Nanobody mutations against a metal-dependent transcriptional regulator

The target was a metal-dependent transcriptional regulator from Oscillospiraceae.

Target sequence: MSAPMSTARLRYLLTIYQLGQGGPVRSVQIADRLDVTRASVNRMLAVLTREQVVQKEHYGRVQLTAQGLELASRCWRQYSDLCQVLESRLDLPAEQLSSQAIAVVADLGPDGVQGILDSVGRPA

Starting nanobody, numbered sequentially along the chain: QVQLVESGGGLVRTGGSLRLSCAASGSDLGILMTKWYRQAPGLQREWIATIYSNGTAKYASSVEGRFTGSRENEETVYLYLNNLEPEDTAVYYCEVQIFGEPKAYWGQGTQVTVSS

In silico complex, binder last:
């Protein structure tokens, strides 16, 4: 359950979370936000559906399951906190913050990320 | 697609206060942080504040203690400008970083003019 996920899967998870705010999302919205093809989106949605993170809805829409929503909300909080740490303490450019924070959350998993956040203290 | 609208600028006397707002149009945005910059005529843009998604903020030394940023909701951030001085006269811009977008978005700016 808490195994690390790929950077790509995390990026899709967080994108669906943000676009839908818990509600349904169309695959074209995901493709536009991530600047990828609809074919690529459909392949990843099939993966996320098999993992029971998303479920299909009417009219070509998808929605996070209860499990997916819990995972996404936790990952979003950790991702956001890492972005703040990286920006405030390491002065990284905004463009790099997203990719670096996503890589850390994906590779360490939620417990590892929380350990980092706890050890560096609260950002100012 | 995503548009930013700064507002709240205007003419104010020295010692006065203003509240600027930065509102992102578009639903379901994943705003990571909002940054405020200002630019006086003929000068380079100066970073003045960053407001993070969790509501915390940091400030440039030139405005610390006088300016306060706050996040109203996911789409709207305020910048409170207090104890304004003529040197604060500038066009104020906001910039937002949105999750999943390769580049930041900028507004058109709002003019702040501080008279003696």
């Amino acid at each position: 359950m808490s195994a690390p996920m790929s950077t790509a899967r995390l990026r899709y998870l967080l994108t669906i979370y943000q676009l839908g705010q818990g509600g349904p999302v169309r695959s074209v919205q995901i493709a536009d936000r991530l600047d990828v093809t609809r074919a690529s989106v459909n392949r990843m949605l099939a993966v996320l559906t098999r993992e029971q993170v998303v479920q299909k809805e009417h009219y070509g829409r998808v929605q996070l399951t209860a499990q997916g929503l819990e995972l996404a909300s936790r990952c979003w909080r950790q991702y956001s906190d890492l972005c703040q740490v990286l920006e405030s303490r390491l002065d990284l450019p905004a463009e790099q913050l997203s990719s670096q924070a996503i890589a850390v959350v994906a590779d360490l998993g939620p417990d590892g990320v929380q350990g980092i956040l706890d050890s560096v203290g609260r950002p100012a | 697609q995503v548009q930013l609208v700064e507002s709240g600028g205007g003419l104010v006397r020295t010692g006065g206060s203003l509240r600027l707002s930065c509102a992102a149009s578009g639903s379901d945005l994943g705003i990571l942080m909002t940054k405020w910059y200002r630019q006086a005529p003929g000068l380079q843009r100066e970073w003045i504040a960053t407001i993070y998604s969790n509501g915390t903020a940091k400030y440039a030394s030139s405005v610390e203690g006088r300016f306060t940023g706050s996040r109203e909701n996911e789409e709207t951030v305020y910048l409170y400008l207090n104890n304004l001085e003529p040197e604060d006269t500038a066009v104020y811009y906001c910039e937002v970083q949105i999750f999943g977008e390769p580049k930041a978005y900028w507004g058109q700016g709002t003019q702040v003019t501080v008279s003696s």

All structures and binding effects described here came from computation, and none was measured.

Mutant 1. With K58E in place, the binder was predicted to underperform the starting design. Lys58, in the binder's CDR2, had formed a salt bridge with target Glu87. Glutamate reversed that charge, probably turning attraction into repulsion, and the mutant could not be placed reliably on the target.

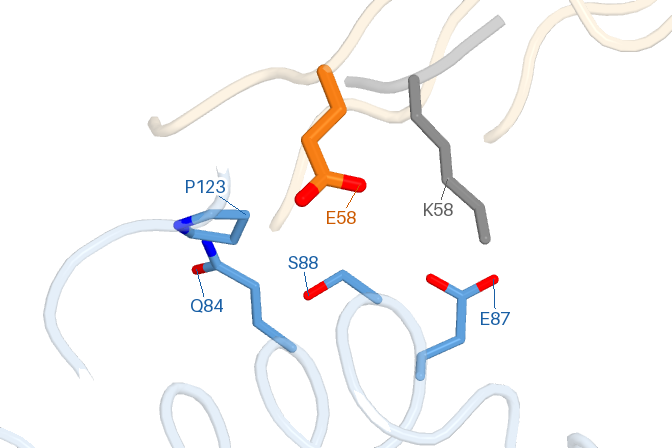
K58E beside target Gln84, Glu87 and Ser88, with the old side chain in gray, the new one in orange and target residues in blue. In every panel, a dashed line is a polar contact in that particular model; the discussion ignores those that don't recur across predictions.

Mutant 2. With D28T and Y52Q, the binder's computed affinity fell. In CDR1, Asp28 had rested against target Leu19 and Gln21, while Tyr52 in CDR2 had lain against target Gln84 and Glu87, hydrogen bonding to the latter. Losing the aromatic ring was a plausible cause, but no dependable structure emerged and the two effects could not be separated.

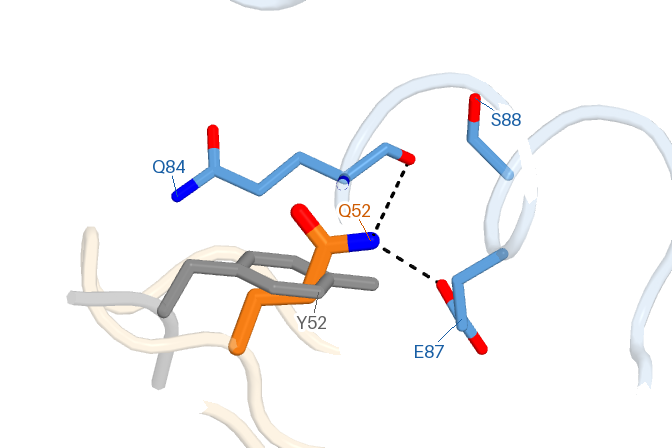
Y52Q with target Gln84, Glu87 and Ser88.

Mutant 3. When M33E was introduced, the modelled complex was far weaker. Met33 in CDR1 had packed against target Glu87 and Leu97. The new binding geometry was uncertain, but a carboxylate probably suited neither the acidic neighbour nor the hydrophobic one.

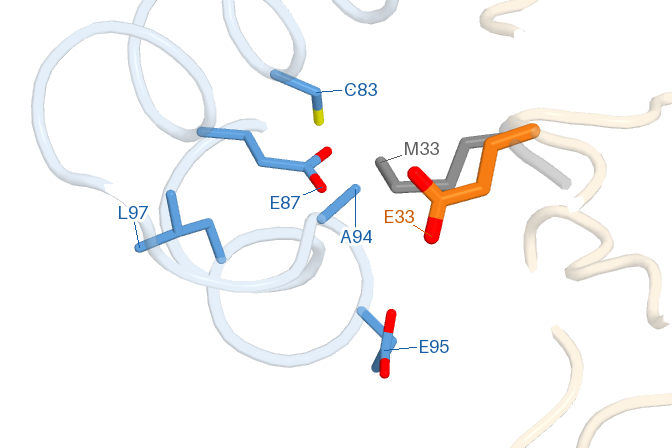
M33E among target Cys83, Glu87, Ala94 and Leu97.

Mutant 4. The A57N and F99D mutant's predicted grip on the target was looser than before. Ala57 in CDR2 had made no consistent contact, whereas Phe99 in CDR3 had nestled among target Arg11, Leu14, Thr15, Trp76, Tyr79 and Ile102. Putting a short, charged side chain into this largely hydrophobic patch was the likelier cause, although the model settled on no clear arrangement.

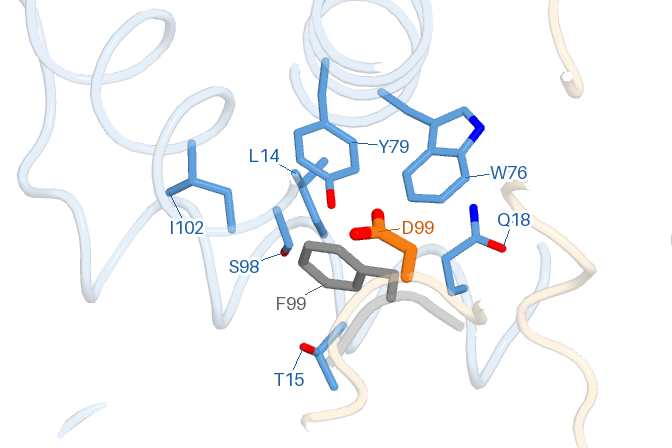
F99D laid onto the earlier design's pose, with target Leu14, Trp76, Tyr79 and Ile102.

Mutant 5. The computed affinity conferred by L32A and F99D trailed far behind that of the starting design. Leu32 in CDR1 had contacted target Trp76, Tyr79 and Cys83, sharing the aromatic residues with binder Phe99. No reliable complex emerged, but trimming the leucine as well presumably stripped more nonpolar cover from the same patch.

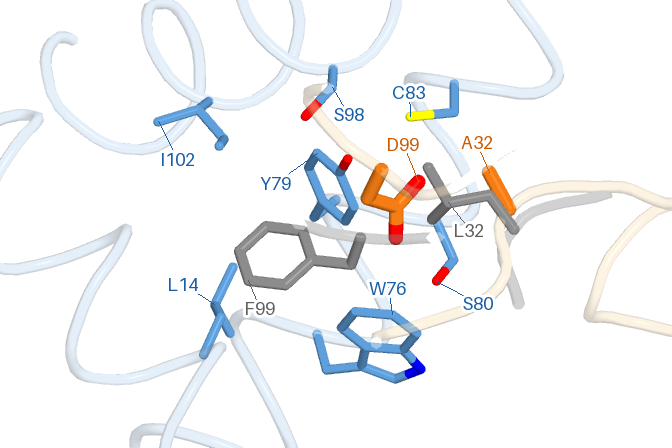
F99D and L32A laid onto the earlier design's pose, with target Leu14, Trp76, Tyr79 and Cys83.

Mutant 6. When L29F and Q97L were introduced into the starting design, predicted binding improved. In CDR3, Gln97 had touched target Ala94, and its leucine replacement also reached the target's own Leu97, suggesting a better hydrophobic match. In CDR1, Leu29 had grazed target Gln18, Gln21 and Arg33, and Phe29 only brushed Gln18. Nearby packing shifted too, with binder Met33 replacing binder Leu32 against target Cys83. Neither mutation was tested alone, and both were carried forward.

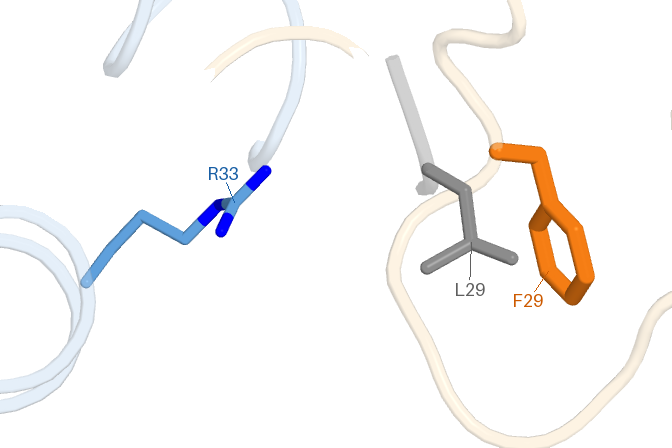
L29F with target Arg33.

Mutant 7. With N54Q and F99D in place, the binder was predicted to fall far short of the best design so far. Asn54 in CDR2 had hydrogen bonded to target Gln84. Binder Phe99 had packed against target Leu14, Gln18, Trp76 and Tyr79, with its backbone bonded to target Arg33. As with the earlier F99D mutants, the placement was uncertain, which cast suspicion on the aspartate without clearing N54Q.

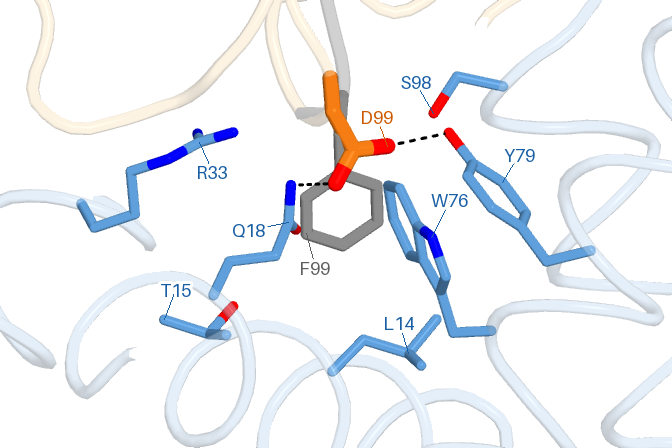
F99D with target Leu14, Gln18, Arg33, Trp76 and Tyr79.

Mutant 8. With L32I and S53G, the binder's computed affinity rose. Its Ile32 stayed against target Trp76 and Tyr79 but left Ser80, which CDR2 position 53 only skimmed as either serine or glycine. Binder Asn54 settled against target Ser80 and moved its hydrogen bond from Gln84 to Asp81. Binder Asp28 gained contact with target Leu19, while binder Thr56 lost its bond to target Gln84. Glycine may have let CDR2 reseat, but the gain belonged to the pair, and both were kept.

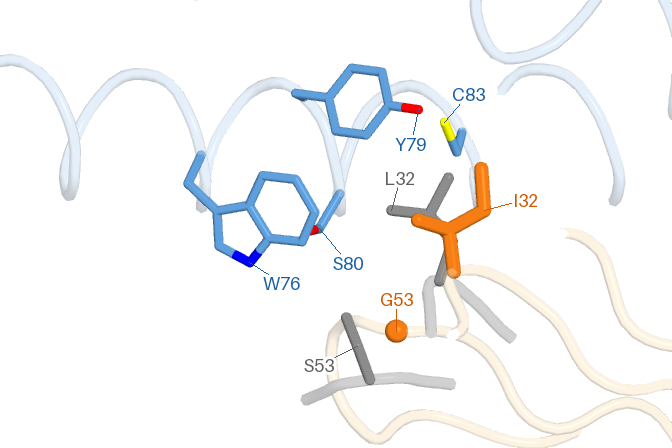
L32I and S53G with target Trp76, Tyr79, Ser80 and Cys83.

Mutant 9. When K35I and N54Q were introduced, the modelled complex was far weaker. Lys35 in CDR1 had formed a salt bridge with target Glu87, which isoleucine could not replace. Binder Asn54 had touched target Ser80 and bonded to Asp81, a fit the longer glutamine may have disturbed. Either change could have been responsible, and the mutant's geometry remained unresolved.

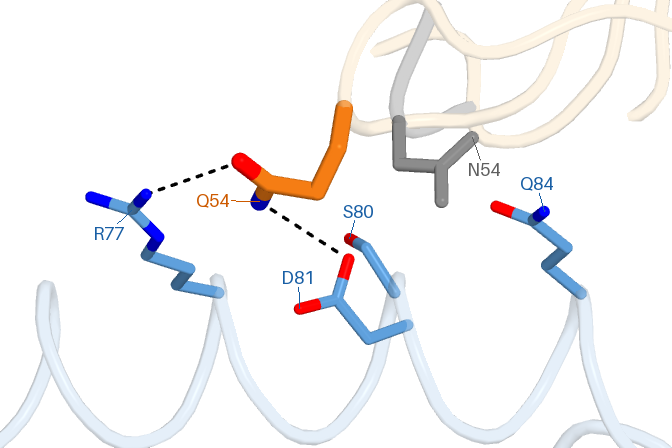
N54Q with target Arg77, Ser80, Asp81 and Gln84.

Mutant 10. The T56N mutant's predicted grip was no tighter or looser than before. Thr56 in CDR2 had scarcely reached target Gln84, whereas asparagine packed against it and formed a hydrogen bond. Binder Asn54 also bonded to that glutamine but lost contact with target Ser80. The new polar contacts may merely have replaced bonds to water, and the mutation was not kept.

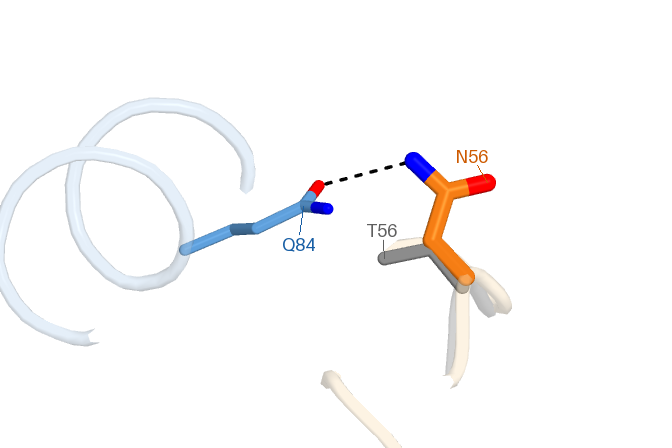
T56N with target Gln84.

Mutant 11. The computed affinity conferred by Y52F and L97I trailed that of the best design so far by a wide margin. Binder Phe52 still lay against target Gln84 and Glu87 but lacked the hydroxyl to bond with the carboxylate. Binder Ile97 retained target Ala94 and lost target Leu97. Covering a charge without offering it a hydrogen bond could have been costly, although the lost hydrophobic contact may have contributed.

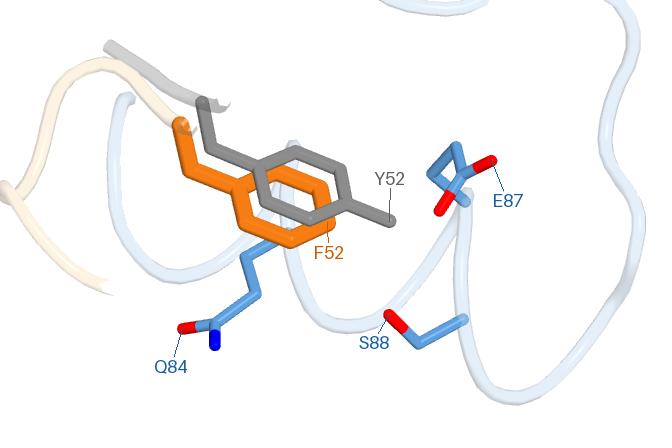
Y52F with target Gln84, Glu87 and Ser88.

Mutant 12. When G30A was introduced into the best design so far, predicted binding improved. This CDR1 residue kept its backbone hydrogen bond to target Gln18 and now also packed against target Trp76. The added methyl group probably filled a small gap and may have steadied the loop. In CDR2, Tyr52 gained contact with target Ser88, and Asn54 added a bond to target Gln84. G30A was carried forward.

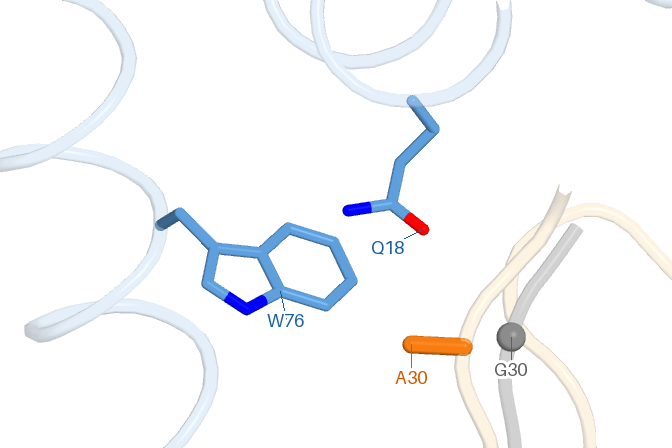
G30A with target Gln18 and Trp76.

Mutant 13. With D28N and L97Y in place, the binder was predicted to roughly match the best design so far. The backbone hydrogen bond at binder position 28 moved from target Gln21 to Arg33, and binder Tyr97 touched target Ala94 as leucine had. Binder Gly100 gained a backbone bond to target Ser98, but CDR1 lost Phe29's packing against target Gln18 and Leu19 and Ala30's bond to Gln18. Gains and losses apparently cancelled, and neither mutation was kept.

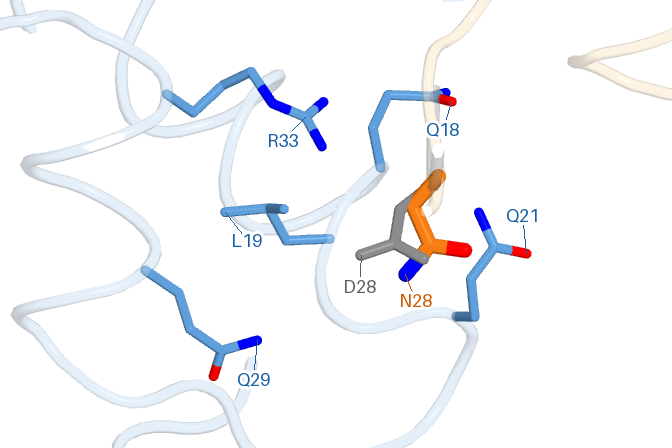
D28N with target Gln18, Leu19, Gln21 and Arg33.

Mutant 14. With P102N, the binder's computed affinity stayed about where it was. Pro102 in CDR3 had no persistent partner, and asparagine only grazed target Glu95, consistent with a peripheral position. Binder Tyr52 lost contact with target Ser88 and binder Asn54 lost its bond to target Gln84, at no evident cost. Proline was retained.

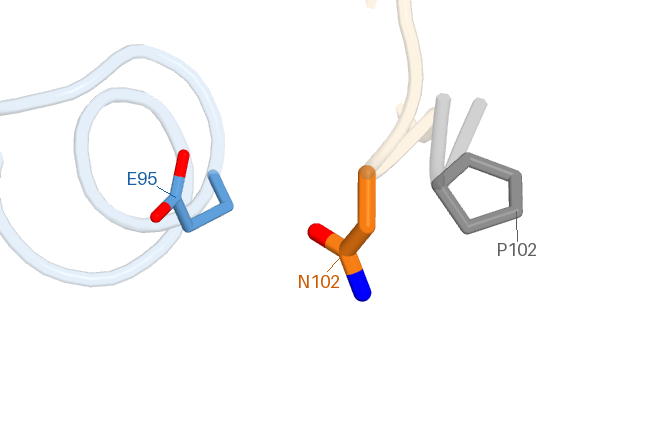
P102N with target Glu95.

Mutant 15. When F99S was introduced, the modelled complex was far weaker. Binder Phe99 had sat against target Leu14, Gln18, Trp76 and Tyr79, and with serine there the binder found no well-defined position. This single, uncharged replacement suggested that losing the large hydrophobic ring was damaging in itself, which also fitted the aspartate mutants.

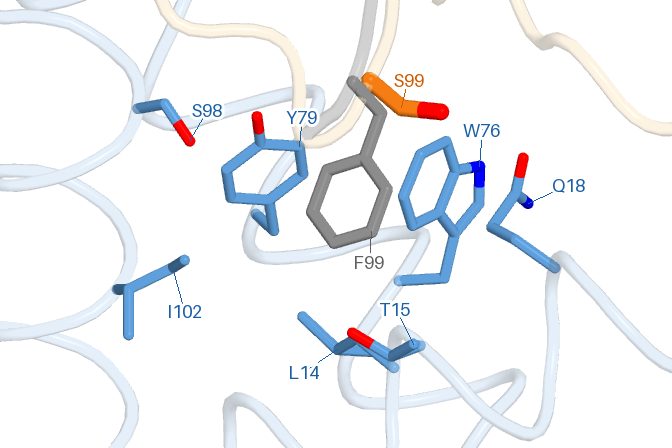
F99S laid onto the earlier design's pose, with target Leu14, Gln18, Trp76 and Tyr79.

Mutant 16. The G53Y mutant's predicted grip was about as tight as before. Where binder Gly53 had only skimmed target Ser80, tyrosine packed against Ser80 and Trp76 and hydrogen bonded to the latter. Binder Ile32 and Met33 also reached target Cys83. However, binder Asn54 lost its hold on target Ser80 and Asp81, possibly offsetting those gains. Glycine was retained.

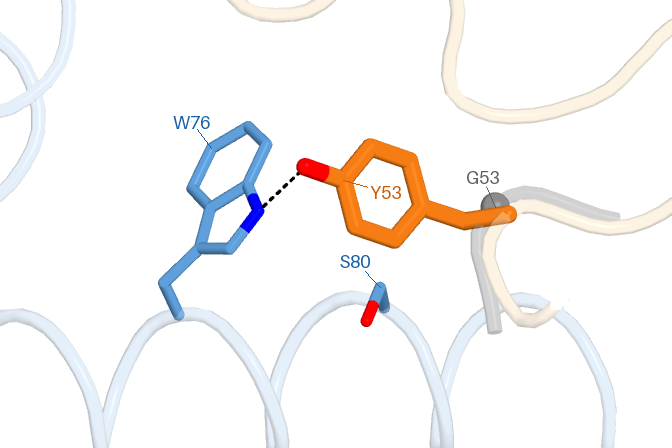
G53Y with target Trp76 and Ser80.

Mutant 17. The computed affinity conferred by A30T and N54G trailed that of the best design so far. Binder Thr30 still bonded to target Gln18 and touched Trp76, but binder Gly54 gave up asparagine's contacts with target Ser80, Asp81 and Gln84. Binder Phe29 also came away from target Gln18 and Leu19. Either loop could have caused the decline, which came despite a restored bond between binder Thr56 and target Gln84.

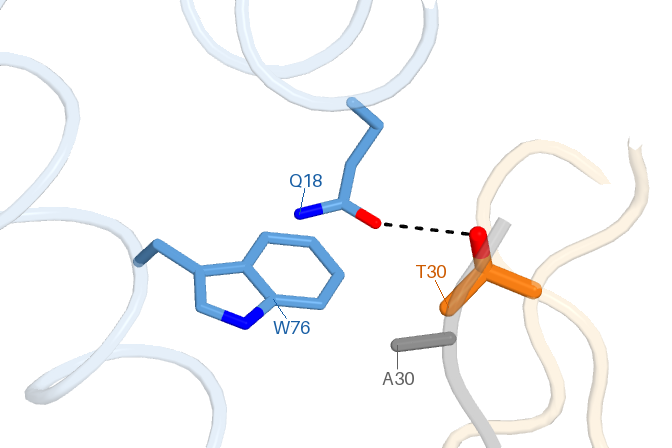
A30T with target Gln18 and Trp76.

Mutant 18. When Y52V was introduced into the best design so far, predicted binding was greatly weakened. Binder Tyr52 had spanned target Gln84, Glu87 and Ser88 and hydrogen bonded to Glu87. The mutant gave no trustworthy structure, but valine lacked both the ring and the hydroxyl. Together with the glutamine and phenylalanine mutants, this suggested that the site favored having both.

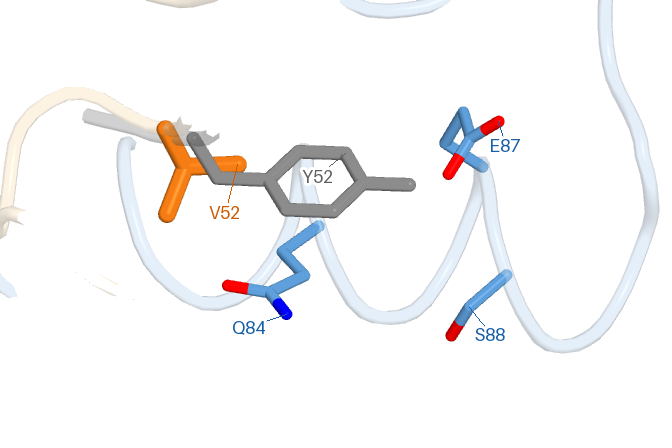
Y52V with target Gln84, Glu87 and Ser88.

The best design overall was mutant 12, which carried L29F, G30A, L32I, S53G and Q97L. It was predicted to bind far better than the starting nanobody, and its interface was modelled with confidence.

Final sequence: QVQLVESGGGLVRTGGSLRLSCAASGSDFAIIMTKWYRQAPGLQREWIATIYGNGTAKYASSVEGRFTGSRENEETVYLYLNNLEPEDTAVYYCEVLIFGEPKAYWGQGTQVTVSS

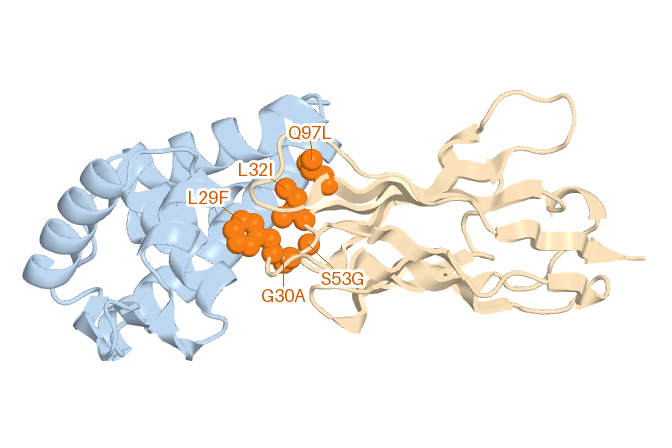
The whole final complex, with the target in pale blue, the binder in pale orange and the side chains that differ from the start as orange spheres.

The predictions favored a binder that covered the target's hydrophobic patch around Leu14, Trp76 and Tyr79. On the binder, that meant an aromatic ring at Phe99, a small methyl group at Ala30 and an aliphatic side chain such as Ile32. Binder Leu97 against target Ala94 and binder Phe29 against target Gln18, Leu19 and Arg33 were favored as a pair.

Around target Glu87, the predictions favored positive charge at binder Lys35 and Lys58, an uncharged Met33, and both the ring and the hydroxyl of Tyr52. A short amide at binder Asn54 appeared to suit target Asp81 and Gln84, although it was never mutated alone. Binder Glu101 formed a salt bridge with target Arg33 but went untested. Binder positions 53, 56 and 102 tolerated substitution, though added contacts there brought no predicted gain. The changes to avoid were acidic residues near target Glu87, removal of its salt-bridge or hydrogen-bond partners, and small polar or charged replacements for binder Phe99.